Student: The target is a site-specific DNA-methyltransferase (adenine-specific) from Gammaproteobacteria.

Target sequence: MIDLHYTPSELAQTMIACVPENFVPQSIADFSAGEGSLLNEAEKYWPYASIYANDLSKKNARLIASLNKKWCVSCSDFLKLSSHRSTKFSQKKQSIDLVLLNPPFSERGRKGTIWPDLIGVKSGLALAFVYLSLKYLSKDGYLFAILPNGSLASERDEQGWNLINKNYNVEIVSGNCMRIFKSAVARTSIVKITYKQSRSPIIYNSEVKTETPKALIKRGQVQMHAIKACDNGLPLIHTTQLINGEIILNHPYEKVFSRVSIKGPALLFPRVGMITPGKICVLEKDEAVTLSDCVLAIETHDIHRSRSIRDYALKNWQQFHKLYDGTGAKYITLKKANAFFERAMNSIQ

Starting minibinder: MSKKLDKKSYNRYISLTISYYEDYSEFGEEELKNYSLEQLKSILKGFQDIKNNNPKALKVMKDKGKSDLDGFEKAIKKRIKELEKKS

Predicted complex (target, then binder):
């Protein structure tokens, strides 16, 4: 495998764009990492994730380790299962949430690559990497691979695909990608591979949810164009009071009438408008306020939990920021907000 | 209501209306129970303004939801009527 291919920045960006927007991996691996382009792009989106890199080239492994001190970098022949025992990923069977591959492609040789644990099974080199990488994939994980178009339809790889399809769903999620291979351009596709789901594994989430408080999005209801000042009312918080991570209560903004209150400790963030890190604020005091219809809240009733889910959003800014969508003023849906902060709550326990 | 708003406030109001429709499409009529009478009247007015005067926003709503815009309008009117019986 001396002719390894490196993923251009465009292929890396294209692959990462195929990852579901609300998916938040805790671990990411590339078992043919090269110079680390896929993992570098992934780290921009999931900087908290544990990153595992492997490459056959000692030069590549040393380079990516020197540039990425937090990564778990190994140098092994991934096609030899016995070499996995000494790697930093040796204990990660069925536990990597996101596997990203730009595997080496085989030449037009007559020999296939032996699948080391299945007698009589051979494939092209790229599919052999996919097969071995699937041993590390978690049950809810995604594997994305850049594969030559010939691998997707060839008789050489048909047996291997049939075996994979027994337990996995394989989906082409992007076609017509270009990759340089030995001074020729190869047409490639990006495939997504996931475990086939039976209908049975809903029990896991139910057990976790009974111990972990769910994020409960509370909606602001005060319309800024129809404010009713009220001396006995509640302090109003609108997006303009969310500044540099602080909540600014100005005397010119009077108490307002509202039937909806929220009580700190709570996380406050915009429903509509420009989203920046400074707009994600913690209401620290056990006091009642009311919100404009442009503000959402999570009433944690716990200052440490409120700070932790704020820190989670800031640590995962690219994933959070992408939840805001729209052709005019950006907004977030309750479905997207609930999904994100439910993961945040679960991750801090 | 839309004529009295500056451009930025109007654009925010339109985005809020679209977001309410998306939440309705996801959670159904139960979502509308989370809104006050005044807010529901504002949502209804915003939706009717989009239908009559903002074909670009209307197309966005059609693309984003279940394409049940009539159902959305009917559900809001029903909830408004329920709340008005109290007052």
């Amino acid at each position: 495998m001396i002719d390894l291919h490196y993923t251009p920045s465009e292929l890396a960006q294209t692959m990462i764009a195929c990852v579901p927007e609300n998916f938040v991996p805790q671990s990411i691996a590339d078992f043919s990492a090269g110079e680390g382009s896929l993992l570098n792009e992934a780290e921009k989106y999931w900087p908290y994730a544990s990153i595992y890199a492997n490459d056959l080239s000692k030069k590549n492994a040393r380079l990516i380790a020197s540039l990425n001190k937090k990564w778990c970098v190994s140098c092994s022949d991934f096609l030899k299962l016995s070499s996995h025992r000494s790697t930093k990923f040796s204990q990660k069977k069925q536990s990597i949430d996101l596997v990203l591959l730009n595997p080496p492609f085989s030449e037009r040789g007559r020999k296939g690559t032996i699948w080391p644990d299945l007698i009589g099974v051979k494939s092209g080199l790229a599919l052999a990497f996919v097969y071995l990488s699937l041993k590390y994939l978690s049950k809810d994980g995604y594997l994305f691979a850049i594969l030559p178009n010939g691998s997707l339809a060839s008789e050489r790889d048909e047996q291997g695909w049939n075996l994979i399809n027994k337990n996995y769903n394989v989906e082409i999620v992007s076609g017509n990608c270009m990759r340089i291979f030995k001074s020729a351009v190869a047409r490639t596709s990006i495939v997504k591979i996931t475990y086939k789901q039976s209908r049975s594994p809903i029990i896991y989430n139910s057990e976790v949810k009974t111990e972990t408080p769910k994020a409960l999005i509370k909606r602001g209801q005060v319309q800024m164009h129809a404010i009713k000042a009220c001396d006995n009312g509640l302090p109003l918080i609108h997006t303009t009071q969310l500044i540099n991570g602080e909540i600014i209560l100005n005397h010119p903004y009077e108490k307002v009438f509202s039937r909806v209150s929220i009580k700190g400790p709570a996380l406050l963030f915009p429903r509509v408008g420009m989203i920046t890190p400074g707009k994600i604020c913690v209401l620290e005091k056990d006091e009642a306020v009311t919100l404009s219809d442009c503000v959402l809240a999570i009433e944690t009733h716990d200052i440490h939990r409120s700070r932790s889910i704020r820190d989670y959003a800031l640590k995962n800014w690219q994933q959070f920021h992408k939840l805001y969508d729209g052709t005019g003023a950006k907004y977030i849906t309750l479905k997207k907000a609930n999904a994100f902060f439910e993961r945040a709550m679960n991750s801090i326990q | 209501m839309s004529k009295k708003l500056d451009k930025k406030s109007y654009n925010r109001y339109i985005s809020l209306t679209i977001s309410y429709y998306e939440d309705y499409s996801e959670f159904g009529e139960e979502e509308l129970k989370n809104y006050s009478l005044e807010q529901l009247k504002s949502i209804l007015k915003g939706f009717q303004d989009i239908k009559n005067n903002n074909p670009k926003a209307l197309k966005v709503m059609k693309d984003k939801g279940k394409s049940d815009l009539d159902g959305f309008e009917k559900a809001i009117k029903k909830r408004i009527k329920e709340l008005e019986k109290k007052s």

All structures and binding outcomes here are computed predictions, not measurements.

Should I prioritize the binder swap L16N?

Tutor: No, predicted binding falls. L16, in helix 1, packs against the target's V272 and D293. Asparagine instead hydrogen-bonds to target R271 and D293, while binder D23 loses its salt bridge to R271. The new bonds apparently don't repay those losses. The starting design remains the template, meaning the best design so far.

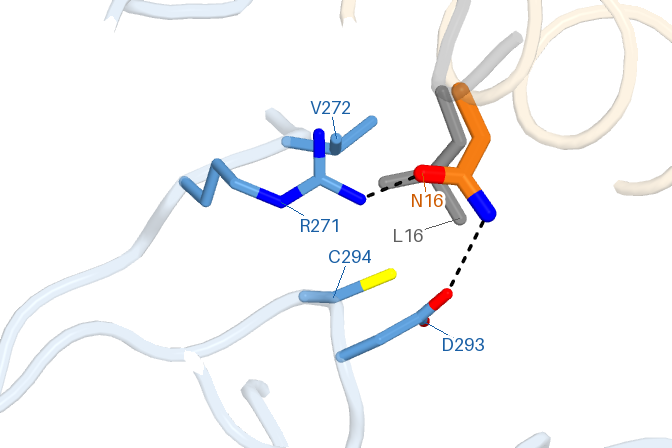
L16N beside target R271, V272 and D293, with the old side chain gray, the new one orange and target residues blue. Only one of the repeated predictions is pictured each time, with dashes for its possible hydrogen bonds; the discussion ignores those that don't recur across predictions.

Student: Does N34H strengthen or weaken binding?

Tutor: It is predicted to strengthen it, so H34 joins the template. Both residues at this helix 2 position rest against target R219 and make a backbone hydrogen bond to target Q221, so the contacts don't explain the gain.

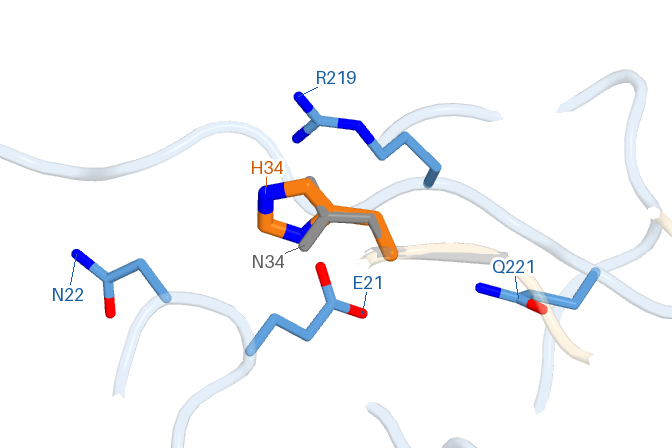
N34H near target R219 and Q221, with the old binder laid onto the new pose.

Student: Is L16F/Y20V/E26D likely to hurt the interaction?

Tutor: Yes, predicted binding drops sharply. In the template, L16 touches target R271, V272 and D293, Y20 lies against R271, and E26 pairs with target K335. This candidate has no reliable pose, and the damage can't be assigned to any one swap.

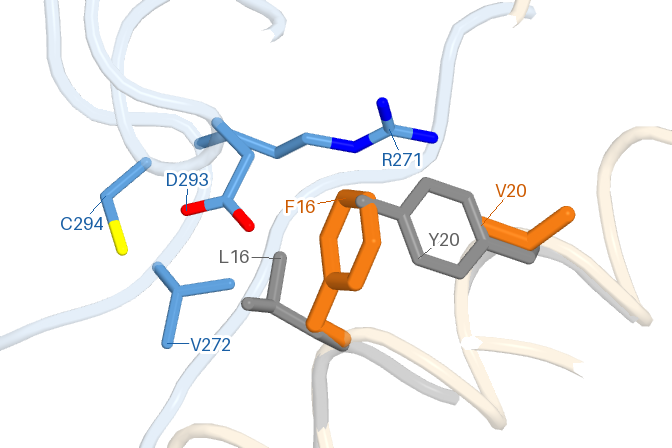
L16F and Y20V on the earlier pose, near target R271, V272 and D293.

Student: Is E26D alone worth prioritizing?

Tutor: No, it is also predicted to bind far worse, with no trustworthy placement. Aspartate keeps the charge but is one carbon shorter, so in this template it may not reach from helix 1 to form the salt bridge with target K335.

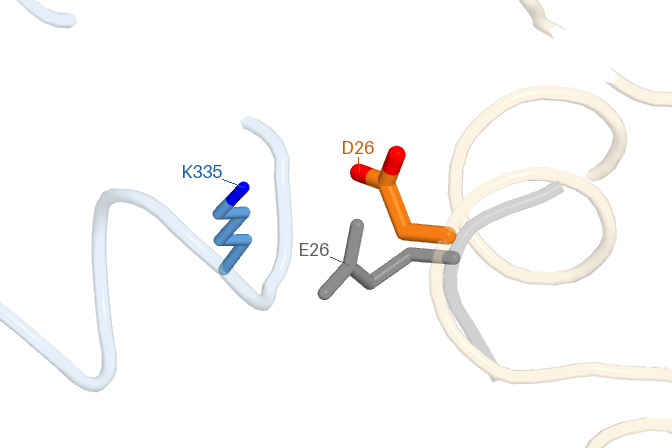
E26D on the earlier pose, beside target K335.

Student: Which way does Q39T move binding?

Tutor: Toward much stronger predicted binding, and T39 enters the template. Q39, in helix 3, only leans on target Q221. Threonine keeps that contact and adds a hydrogen bond, and binder Y35 now touches Q221 too. A short side chain bearing a hydroxyl seems well suited to this glutamine.

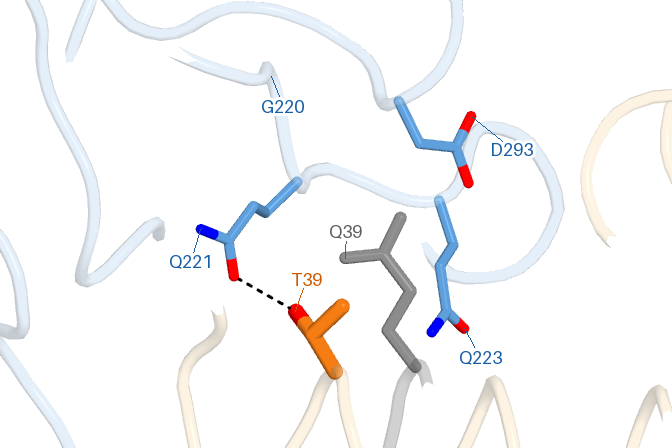
Q39T near target G220, Q221 and Q223.

Student: Would S15N hurt?

Tutor: Yes, the predicted loss is large, and the pose becomes uncertain. S15, in helix 1, sits against target A329 and hydrogen-bonds to its backbone. Asparagine may be too bulky for so close an approach.

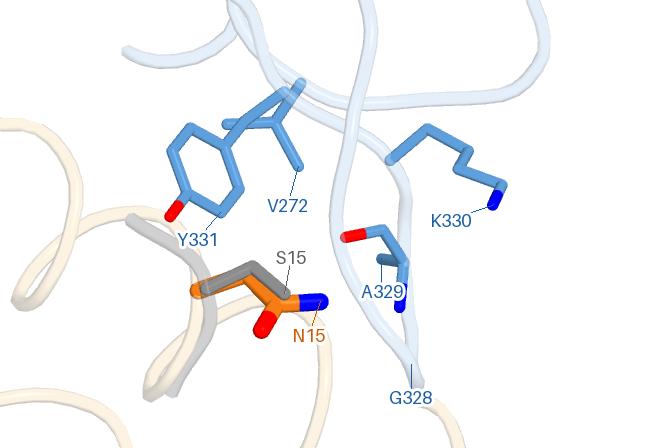
S15N on the earlier pose, near target G328, A329 and Y331.

Student: Should M1L/L16N/E31Y be high on my list?

Tutor: No, expected binding falls steeply, without a dependable pose. In the template, M1 only grazes target H225, L16 meets target V272 and D293, and E31 in helix 2 forms a salt bridge with target R219. Tyrosine lacks that charge, and L16N is already unfavorable in the starting design, so both may contribute.

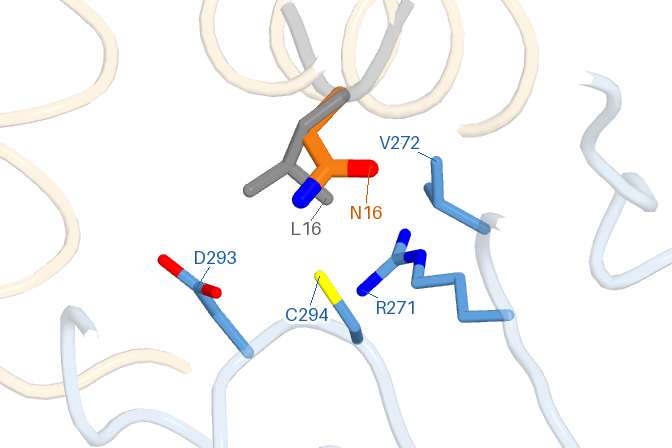
L16N on the earlier pose, beside target R271, V272 and D293.

Student: Is R12E/E22L/F27Y stronger or weaker?

Tutor: Stronger, by prediction, and all three helix 1 swaps carry forward. Binder position 12 keeps target V272 and trades C294 for A329. L22 retains packing against target Y331 and T333 but gives up glutamate's hydrogen bond to Y331. Binder position 27 keeps target K335 and exchanges L334 for P213.

The pose also shifts. Binder N11 reaches target G328, S15 meets target Y331, and S19 hydrogen-bonds to target R271, while L5 leaves target H225 and S42 loses its hydrogen bond to target Q223. Helix 1 may sit better overall, but no single swap can take the credit.

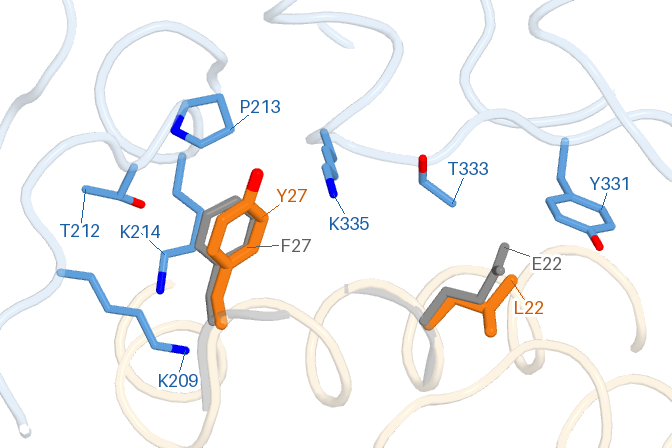
F27Y and E22L near target P213, Y331, T333 and K335, with the old binder laid onto the new pose.

Student: Does S15A/S25I/S36T do any harm?

Tutor: No, predicted binding stays about the same, and the template is kept. A15 loses the hydrogen bond to target A329 but still fits against A329 and Y331, suggesting that small size matters more than the hydroxyl. Binder position 25 has no lasting target contact either way. In the binder loop, T36 keeps serine's hydrogen bonds to target Q221 and adds packing. Gains and losses elsewhere may cancel out.

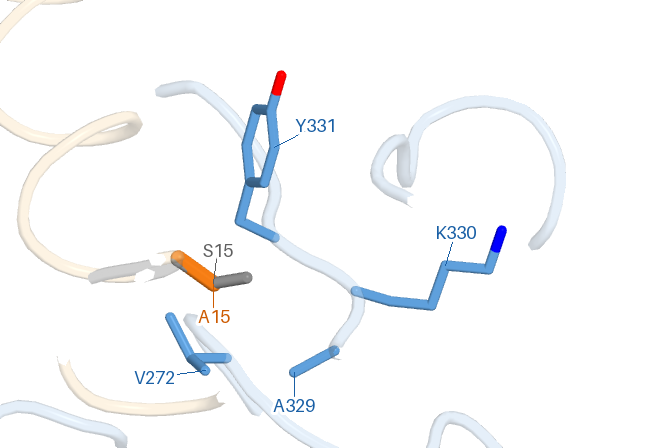
S15A near target A329 and Y331, with the old binder laid onto the new pose.

Student: Would you prioritize Y27D/H34G/T39E?

Tutor: No, computed binding is far weaker, and no convincing pose emerges. The swaps remove the ring lying on target P213 and K335, the side chain against target R219, and the threonine that bonds to target Q221. Glycine may also loosen helix 2. Any of these could matter.

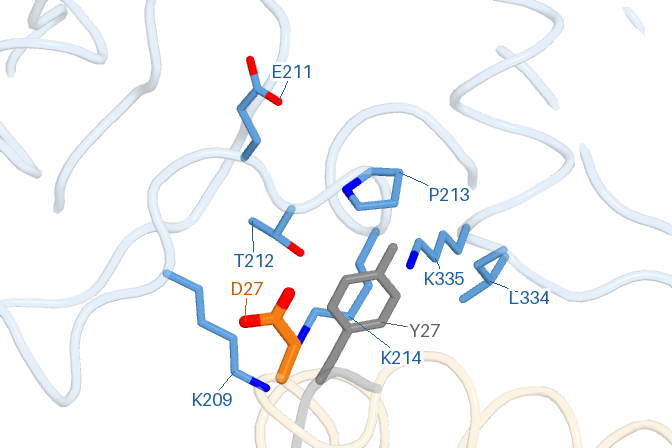
Y27D on the earlier pose, near target P213, L334 and K335.

Student: Does S15T/L22W/E30D strengthen or weaken the interaction?

Tutor: It is predicted to weaken it greatly, leaving the placement unclear. Threonine adds a branch where S15 meets target A329, and tryptophan adds bulk where L22 meets target Y331 and T333. Crowding is plausible but unproven. Binder E30 has no stable target contact to lose.

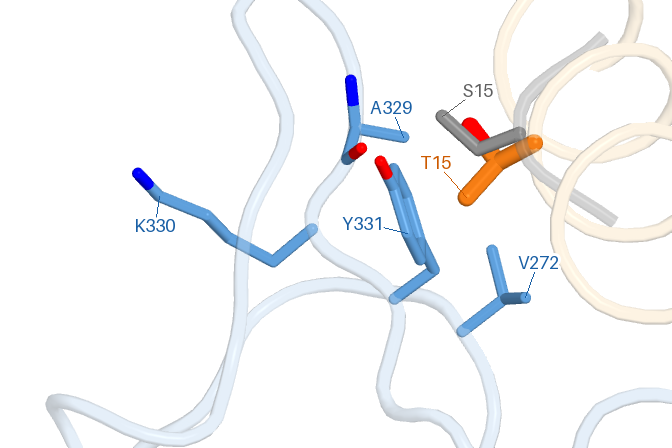
S15T on the earlier pose, near target V272, A329 and Y331.

Student: Is K51I likely to hurt?

Tutor: No, the modelled interaction hardly changes. Neither side chain at this helix 3 position consistently touches the target, which probably explains it. The template keeps K51.

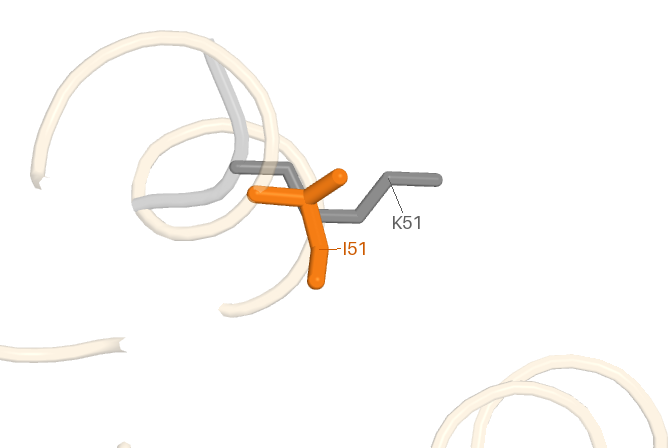
K51I, with no target residue close enough to draw.

Student: Is there a reason to favor E38D?

Tutor: None in particular, as predicted binding is about level, so E38 stays. Both residues link helix 3 to target Q223 through the binder's backbone, a hydrogen bond that shouldn't depend much on side-chain length.

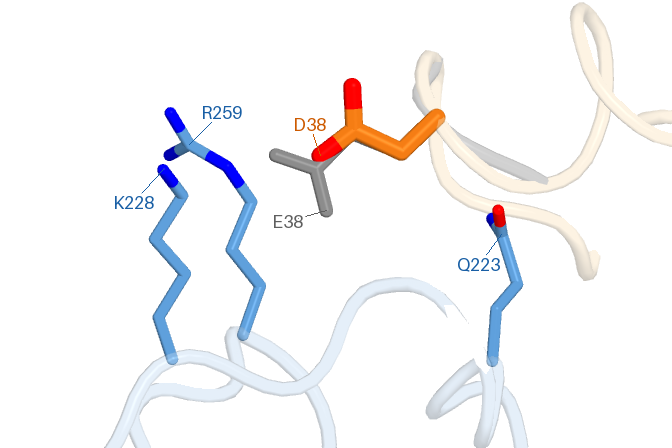
E38D near target Q223, K228 and R259.

Student: Does binding rise or fall with N11A/S15A/T39V?

Tutor: It is predicted to fall a long way. The pose shifts, and where N11 rests on target G328, A11 only brushes target A329. A15 again lacks its hydrogen bond. V39 touches target Q221 but has no hydroxyl to bond with it, and binder Y35 loses Q221 as well. Since S15A is tolerated in another combination, suspicion falls on T39V or N11A, though neither is isolated.

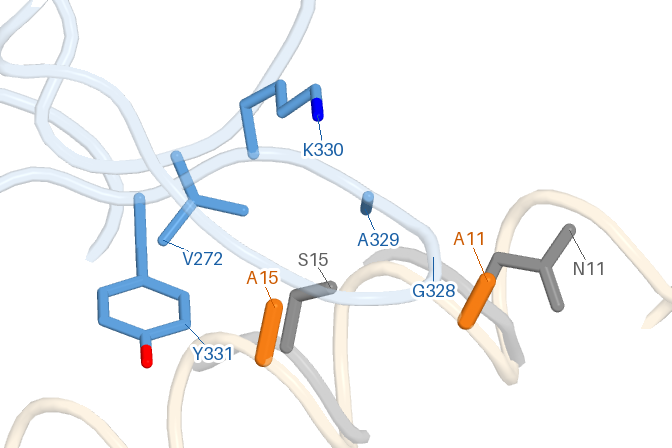
S15A and N11A near target G328, A329 and Y331.

Student: Would E26D hurt the current template?

Tutor: No, predicted binding is roughly unchanged, and the template keeps E26. D26 loses the salt bridge but still lies against target K335. The same swap is very costly in the earlier template, so the intervening swaps may make that bridge dispensable.

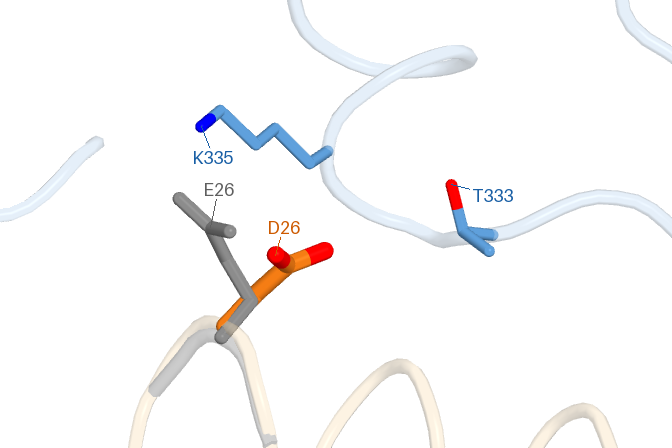
E26D near target T333 and K335, with the old binder laid onto the new pose.

Student: Should I prioritize L16E/E30L/E38K?

Tutor: No, predicted binding is much poorer, with no credible pose. L16E would put a negative charge where leucine packs against target R271, V272 and the acidic D293. That is a plausible cause, given that binder E30 lacks a steady contact and E38 bonds through its backbone, but the effects can't be separated.

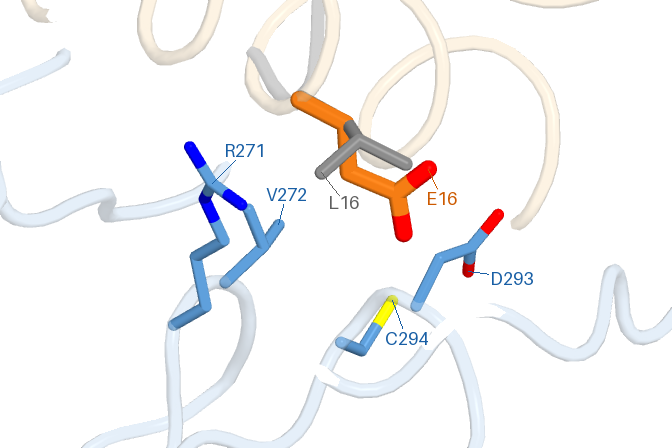
L16E on the earlier pose, beside target R271, V272 and D293.

Student: Which candidate is best overall?

Tutor: The one carrying R12E/E22L/F27Y/N34H/Q39T. It is predicted to bind far better than the start, with a confidently modelled interface.

Final sequence: MSKKLDKKSYNEYISLTISYYLDYSEYGEEELKHYSLETLKSILKGFQDIKNNNPKALKVMKDKGKSDLDGFEKAIKKRIKELEKKS

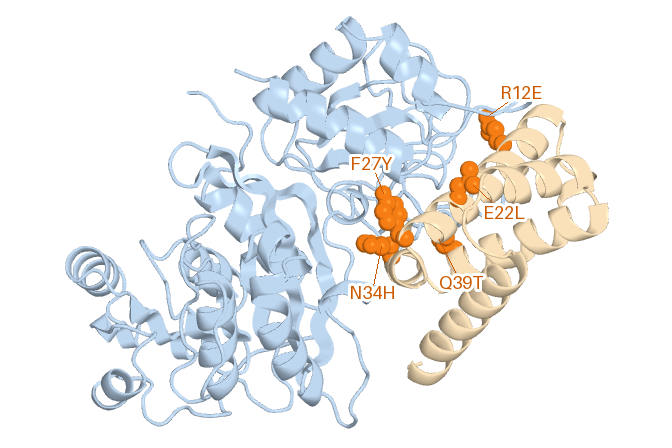
The final complex, with the target pale blue, the binder pale orange and side chains that differ from the start as orange spheres.

Student: What does this target want from a binder?

Tutor: The predictions favor a helix 1 lying close to target R271, V272 and the stretch from G328 to K335. That calls for a small residue at binder position 15 and leucine at 16, with acidic D23 pairing with target R271. Binder E12, L22 and Y27 are favored as a set, and glutamate is the safer choice at 26. Further along, binder E31 and H34 meet target R219 with a negative charge and a ring, while S36 and T39 offer hydroxyls to target Q221.

They disfavor extra bulk at binder position 15 and polar replacements at 16. Less certainly, because the evidence comes from combined swaps, they also argue against giving up the charge at 31 or the threonine at 39.